# Reading a nanobody interface with pseudoazurin

Our starting design is a 125-residue nanobody modelled against pseudoazurin, a protein from Pseudomonadota.

Target: MKKTLTALAASAALLMLANPAHAAEHVVKMLNNGKEGGMVFEPAYLKVDVGDTVIFEPTNSGHQVRSLAVPEGITPWKSELDKPFTLKVDKEGLYFYDCPPHLMMAMIGIIQAGKATNREAVEKAFKANRGRMMMNGKRADKLLEAIQ

Starting nanobody: QVQLQESGGGLVQPGSSLRLSCAASGFTSDNYADHWVRQAPGKGPEWVSIIFWNSGIKNYATSVKGRFSISRDNPSKTLYLQMNSLRPEDSAVYYCARDEEYPLGDGRSEVSVYRGQGTQVTVSS

Folding the sequences together gives this model.
Amino acid sequence: MKKTLTALAASAALLMLANPAHAAEHVVKMLNNGKEGGMVFEPAYLKVDVGDTVIFEPTNSGHQVRSLAVPEGITPWKSELDKPFTLKVDKEGLYFYDCPPHLMMAMIGIIQAGKATNREAVEKAFKANRGRMMMNGKRADKLLEAIQ
Amino acid sequence: QVQLQESGGGLVQPGSSLRLSCAASGFTSDNYADHWVRQAPGKGPEWVSIIFWNSGIKNYATSVKGRFSISRDNPSKTLYLQMNSLRPEDSAVYYCARDEEYPLGDGRSEVSVYRGQGTQVTVSS
Repeated sequence: MKKTLTALAASAALLMLANPAHAAEHVVKMLNNGKEGGMVFEPAYLKVDVGDTVIFEPTNSGHQVRSLAVPEGITPWKSELDKPFTLKVDKEGLYFYDCPPHLMMAMIGIIQAGKATNREAVEKAFKANRGRMMMNGKRADKLLEAIQ
Repeated sequence: QVQLQESGGGLVQPGSSLRLSCAASGFTSDNYADHWVRQAPGKGPEWVSIIFWNSGIKNYATSVKGRFSISRDNPSKTLYLQMNSLRPEDSAVYYCARDEEYPLGDGRSEVSVYRGQGTQVTVSS
């Protein structure tokens, strides 16, 4: 019967549209020049869902990414210079990171998955590194304010 | 006590060349990168160039690429910036800086950033 076939197709399409979005893929570029100035992760603040993947792309040379504070139970990570890095976002919370050779220019970023469960740890790590940001300190302060 | 000391600044005419030096002392790490940054009066600081300790990788700000060259002499522990075809907009206090990375043993690392006192470069007719 034609209605039965249409109902199955519509149900499959609706389920595919409603459910699979939980495992999205995001790209963060590592740039010499971006919208917010020199030496940036773009976007610098990224809201994601738990289970998503974030790919750090070294669009320009001379960049890498290192975790500075992550949710409890997550192993700290650091990419090799000029290599892409894939982060599987397995826990709710904040993932605060930098590009070590460009920390002095406040090349930092934050991924937020769900609630800011480890906000105090991130704020502590930010405070510990704020004095090393010789340039773009106001940009760094604004990033911290983006946490929801 | 770690120190970075810049020298070689001065007053030069447009189109001239100048070489800045940065002497490093007191550092014990082999895991670092060296930078030049500059700041003109009334402007924010501008990153100029980096050289990584493996000496194979250099990078430059767009405003100086093709005119400036960064180099390092490891035996003398001296960083250089060769500045050619100088323009009035290159006038600034130039700082050398070093970042050092220290592994913490759990996959994390800490970066310490050091800078010198600066040397004045003035490009004026």

The nanobody's CDR3 loop lies across target R66, K78, R132 and the loop around P100 to M104. From CDR1, H35 hydrogen-bonds to the backbone of target P101, while F52 in CDR2 rests against target G62, L81 and P101. Framework residues cover the target methionines M39, M105, M134 and M135.

All structures and binding outcomes here come from computation, and none has been measured. Each step mutates the template, meaning the best nanobody so far. Residues are numbered sequentially, not by an antibody scheme.

## 1. V113→K

Problem: V113 in CDR3 sits against target M104, R132 and M134. What does V113→K do to the strength of the complex?

Solution: It is predicted to weaken it greatly. The variant has no reliable bound arrangement, so its contacts are unknown. A positive charge probably fits poorly between methionines and an arginine.

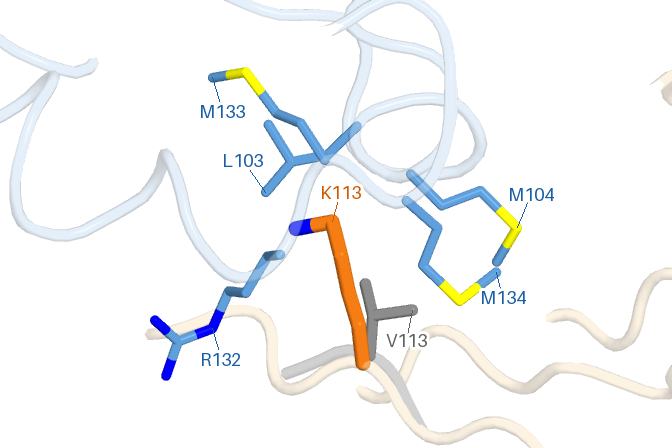
V113→K overlaid on the template's pose near target L103, M104, R132, M133 and M134, with the old side chain gray, the new one orange and target residues blue. Only one of the repeated predictions is pictured each time, with dashes for its possible hydrogen bonds; the text follows the consensus of the predictions, so the two can differ.

## 2. E101→K

Problem: E101 in CDR3 forms a salt bridge with target K78. Does E101→K leave binding intact?

Solution: No, predicted binding is badly impaired, and again no dependable pose emerges. Reversing the charge likely turns attraction to K78 into repulsion.

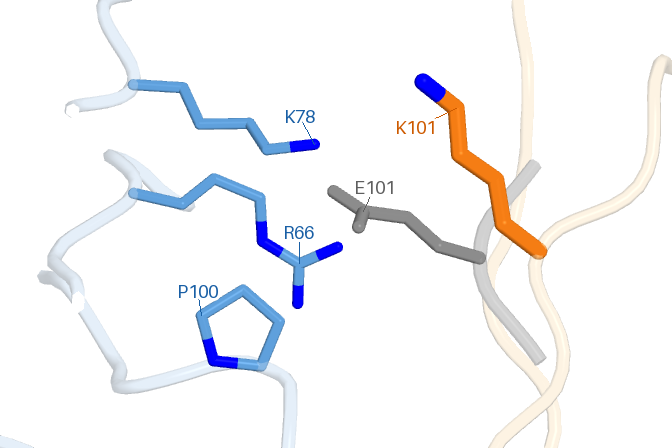
E101→K overlaid on the template's pose near target R66, K78 and P100.

## 3. V111→T

Problem: V111 in CDR3 touches target R66, P100 and L103, and its backbone hydrogen-bonds to R132. Is the V111→T variant predicted to bind more strongly?

Solution: Yes, much more strongly, and it becomes the template. Threonine keeps the L103 and R132 contacts, gives up P100 and hydrogen-bonds to R66. Nearly valine's shape but carrying a hydroxyl, it seems to suit a site that is partly greasy and partly charged.

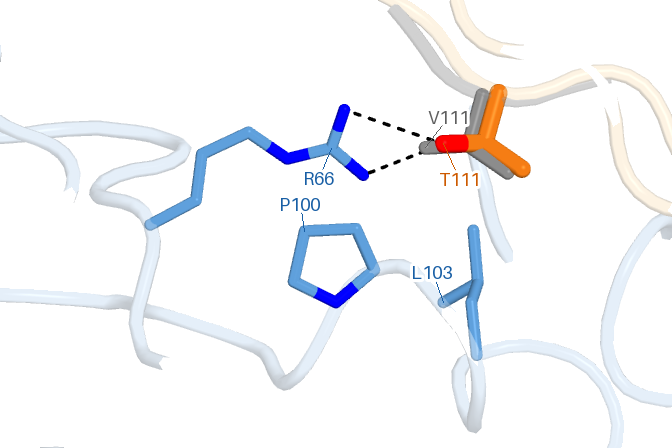
V111→T with target R66, P100 and L103.

## 4. A33→V

Problem: A33 in CDR1 makes no lasting contact with the target. Is the A33→V variant a stronger binder than the template, or a weaker one?

Solution: A stronger one in the model, so the mutation is kept. Valine reaches target P101, although nanobody V113 loses touch with target M134. The extra methyl groups plausibly fill a gap beside the proline ring.

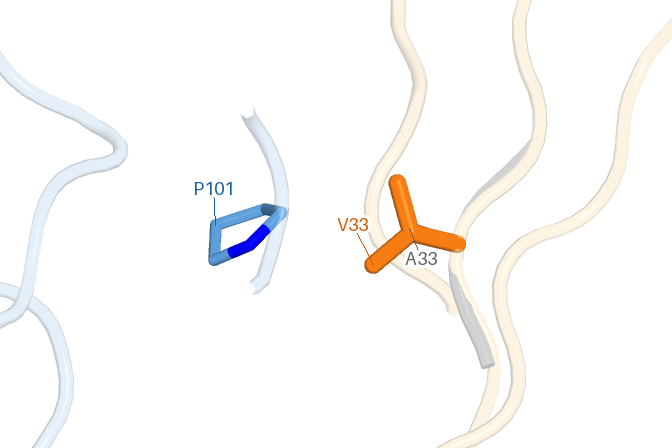
A33→V with target P101.

## 5. S109→E

Problem: S109 in CDR3 hydrogen-bonds to target R66. How does S109→E affect the strength of the complex?

Solution: It sharply weakens the modelled complex. Glutamate might seem a natural partner for arginine, yet it holds no steady target contact. It may be too long for the geometry that serine satisfies.

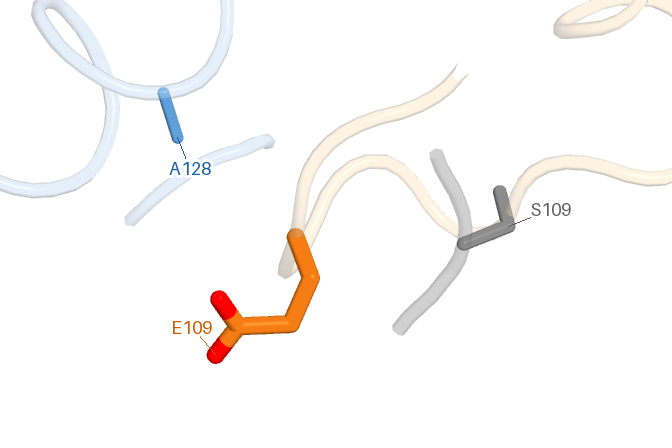
S109→E near target A128, with the template overlaid on the variant's pose.

## 6. D99→V

Problem: In the current template, D99 of CDR3 only grazes target P100, P101 and M104. Does binding survive D99→V?

Solution: Yes, and it is predicted to improve greatly, making this the new template. Valine settles against target M104. Nanobody E101 also gains contact with target P100, while E110 stops packing against target R132. Removing a charge from beside nonpolar residues probably lowers the cost of shedding water.

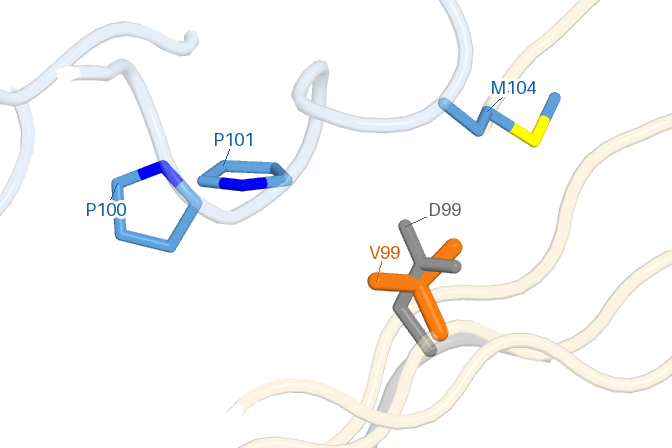
D99→V with target P100, P101 and M104.

## 7. A97→F

Problem: A97, at the base of CDR3, touches target M104. Is the A97→F variant expected to bind more tightly?

Solution: No, it appears comparable, and alanine stays. Phenylalanine touches target M104 and M134, but nanobody R115 loses its own M134 contact, so gain and loss may cancel.

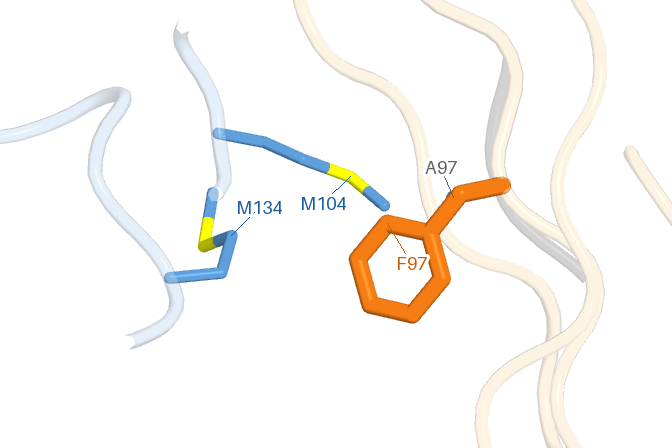
A97→F with target M104 and M134.

## 8. T111→Y

Problem: T111 in CDR3 hydrogen-bonds to target R66, touches L103 and holds R132 through a backbone bond. Does T111→Y make a stronger binder or a weaker one?

Solution: A far weaker one, by prediction. Tyrosine keeps the backbone bond, lies against target R66 and P100 and hydrogen-bonds to K78, as nanobody S109 now does too. However, the hydrogen bond to R66 disappears, nanobody E101 loses its R66 salt bridge and P100 contact, and V99 leaves target M104. The large ring likely crowds its neighbors out of place.

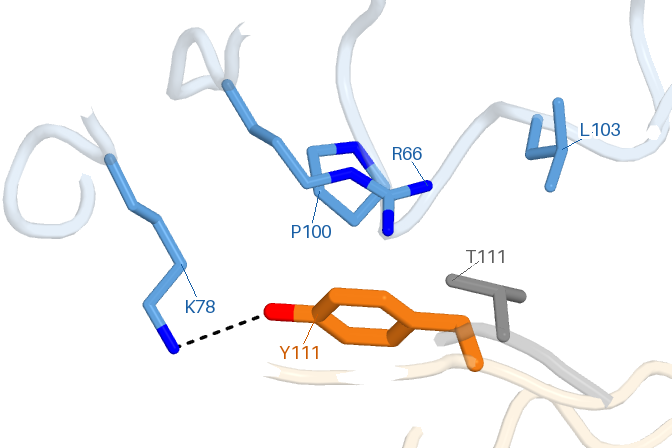
T111→Y with target R66, K78, P100 and L103.

## 9. E110→R

Problem: E110 in CDR3 forms a salt bridge with target R132. What happens to the strength of the complex with E110→R?

Solution: Nothing notable is predicted, so the template stands. Arginine loses the bridge and merely brushes target R66. This ion pair apparently contributes little, though the contacts do not show why.

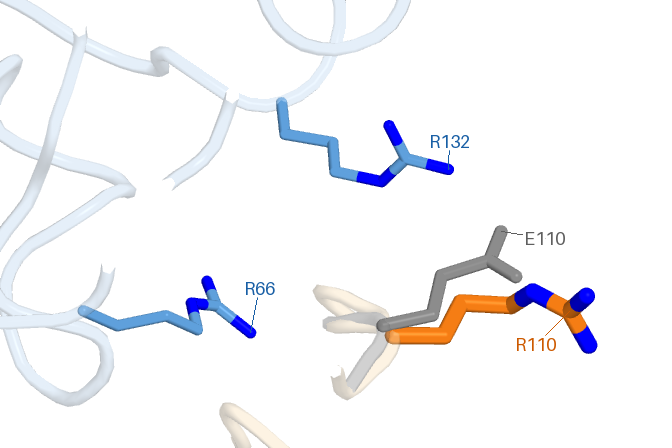
E110→R with target R66 and R132.

## 10. R108→Y

Problem: R108 in CDR3 rests on target P76. Does R108→Y preserve binding?

Solution: Yes, computed binding is essentially untouched, and arginine stays. Tyrosine spreads over target S67, L68, A69 and P76 and hydrogen-bonds to the V70 backbone, while nanobody E110 regains packing on target R132. Losses may offset this: nanobody V99 leaves target M104, and S109 drops its backbone bond to target R66.

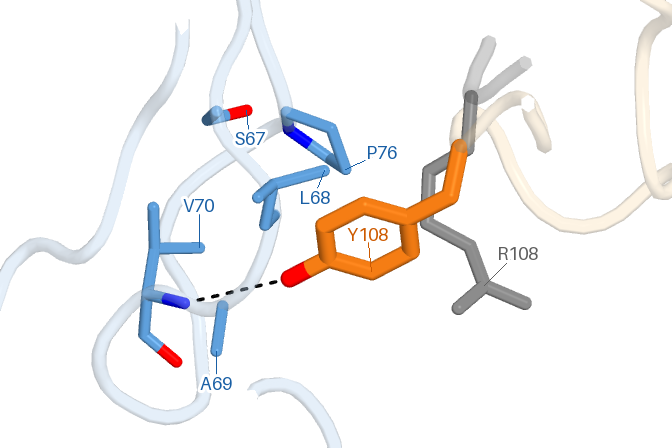
R108→Y with target S67, L68, A69, V70 and P76.

## 11. S112→L

Problem: S112 in CDR3 scarcely reaches target R132. Is the S112→L variant predicted to bind more strongly?

Solution: No, it looks much the same and is not kept. Leucine makes the same glancing contact, suggesting that its added bulk has little to press against.

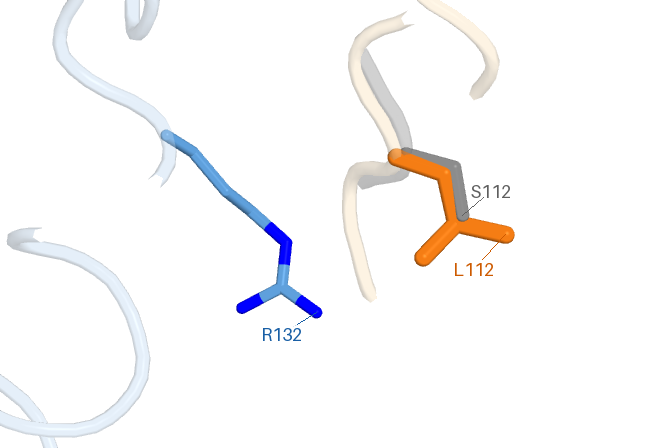
S112→L with target R132.

## 12. G107→E

Problem: G107 in CDR3 has no consistent partner on the target. Which better describes the G107→E variant, a stronger binder or a weaker one?

Solution: Neither; it is modelled as equivalent, so glycine remains. Glutamate leans on target W77 but forms no salt bridge, which may be why it adds little.

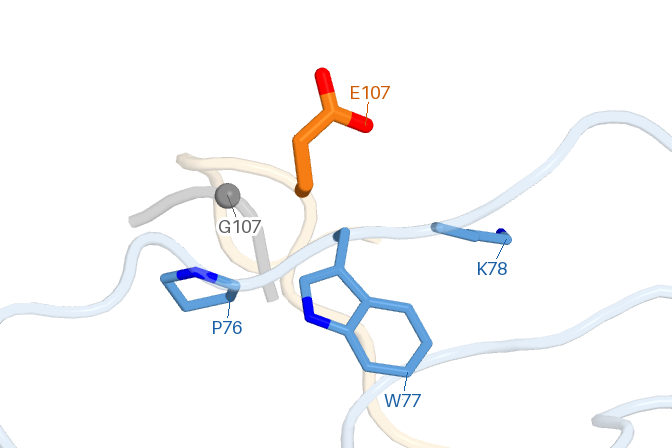
G107→E with target P76, W77 and K78.

## 13. A97→L

Problem: A97 in CDR3 still sits against target M104. What does A97→L do to the strength of the complex?

Solution: Little, according to the model, and the template is unchanged. Leucine trades M104 for target M134, which nanobody V37 and P45 now also touch. Meanwhile, nanobody V99 loses target M104 and V113 loses target R132. The packing seems to be redistributed without net gain.

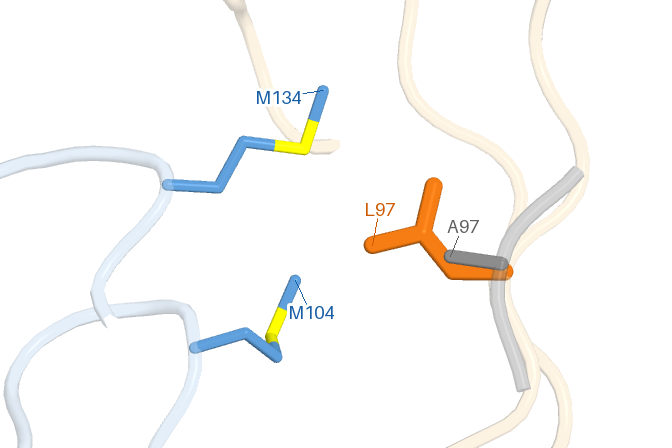
A97→L with target M104 and M134.

## 14. S55→G

Problem: S55 in CDR2 lightly brushes target L81. Does S55→G leave binding intact?

Solution: Yes, predicted binding holds level, and serine is retained. Glycine has no lasting contact, but nanobody I57 moves against L81, perhaps making up for a small loss.

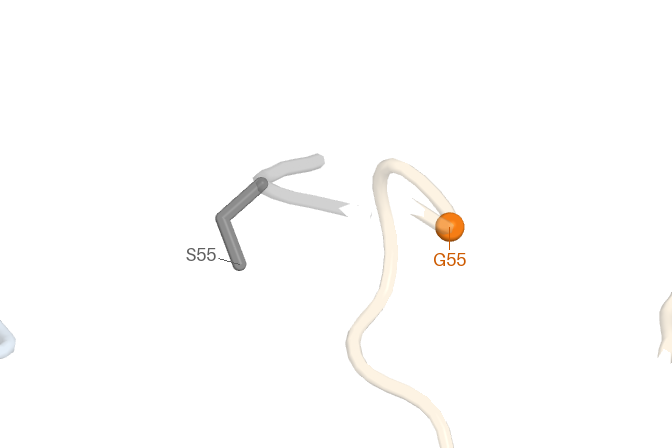
S55→G with the template overlaid on the variant's pose and no target residue near enough to draw.

## 15. S109→G

Problem: S109 in CDR3 now holds target R66 through both side-chain and backbone hydrogen bonds. Should we expect the S109→G variant to bind more strongly?

Solution: No, it is predicted to bind more weakly. Both bonds vanish, leaving only faint contact with R66. Glycine lacks the hydroxyl, and its flexibility may also loosen the loop.

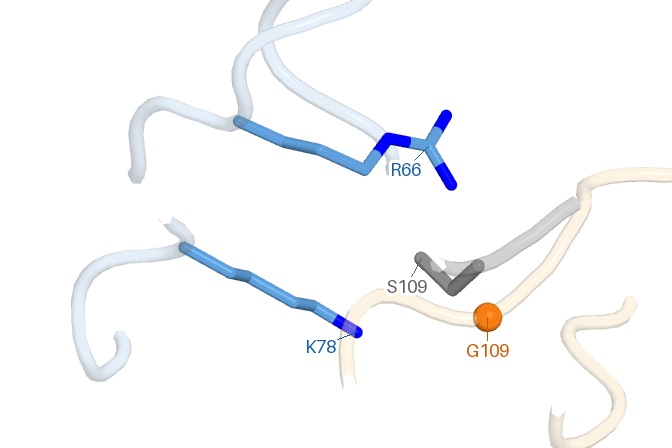
S109→G with target R66 and K78.

## 16. I50→P

Problem: I50 in CDR2 presses against target H102. Is the I50→P variant a stronger or a weaker binder than the template?

Solution: A much weaker one in the model. Proline holds no steady target contact, although nanobody V99 picks up target P101. Besides losing H102, proline lacks a backbone NH and may distort the strand leading into CDR2.

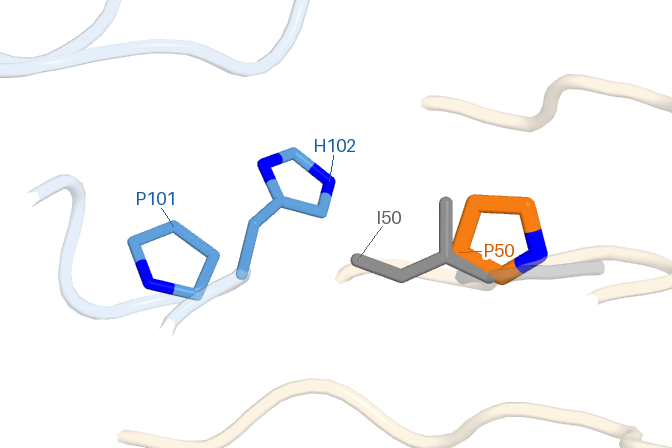
I50→P with target P101 and H102.

## The best design

The top-ranked variant carries A33→V + D99→V + V111→T. It is predicted to bind far better than the start, with a confidently modelled interface.

Final nanobody: QVQLQESGGGLVQPGSSLRLSCAASGFTSDNYVDHWVRQAPGKGPEWVSIIFWNSGIKNYATSVKGRFSISRDNPSKTLYLQMNSLRPEDSAVYYCARVEEYPLGDGRSETSVYRGQGTQVTVSS

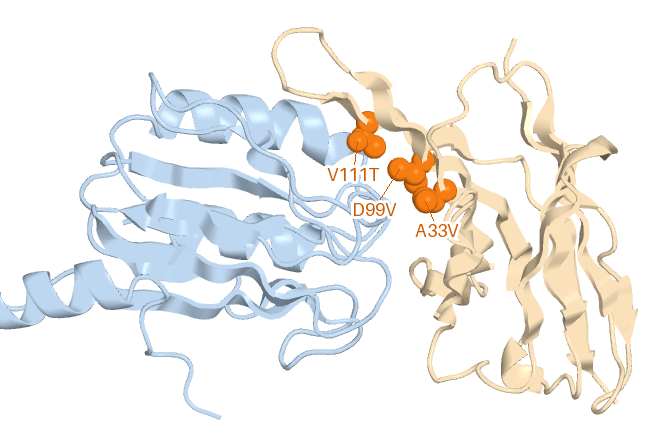
The final complex, with the target pale blue, the nanobody pale orange and the side chains that differ from the start as orange spheres.

## What this target wants from a binder

Over target P101 to M104, the predictions favor branched, nonpolar side chains: valine at nanobody positions 33 and 99, and isoleucine at 50. Aspartate at 99 and proline at 50 fare much worse. Nanobody H35, F52 and the framework residues covering the target's methionines also line the interface, but their importance is untested.

Around target R66 and K78, the predictions favor well-placed polar groups: glutamate at nanobody position 101, serine at 109 and threonine at 111. They argue against lysine at 101 or in place of V113, glutamate or glycine at 109, and a bulky tyrosine at 111.

Nanobody positions 55, 97, 107, 108, 110 and 112 tolerate the mutations tried without predicted gain, even where new contacts appear. The modelled preference is for a snug nonpolar fit over the proline and methionine loop, with the bonds to target R66 and K78 left undisturbed.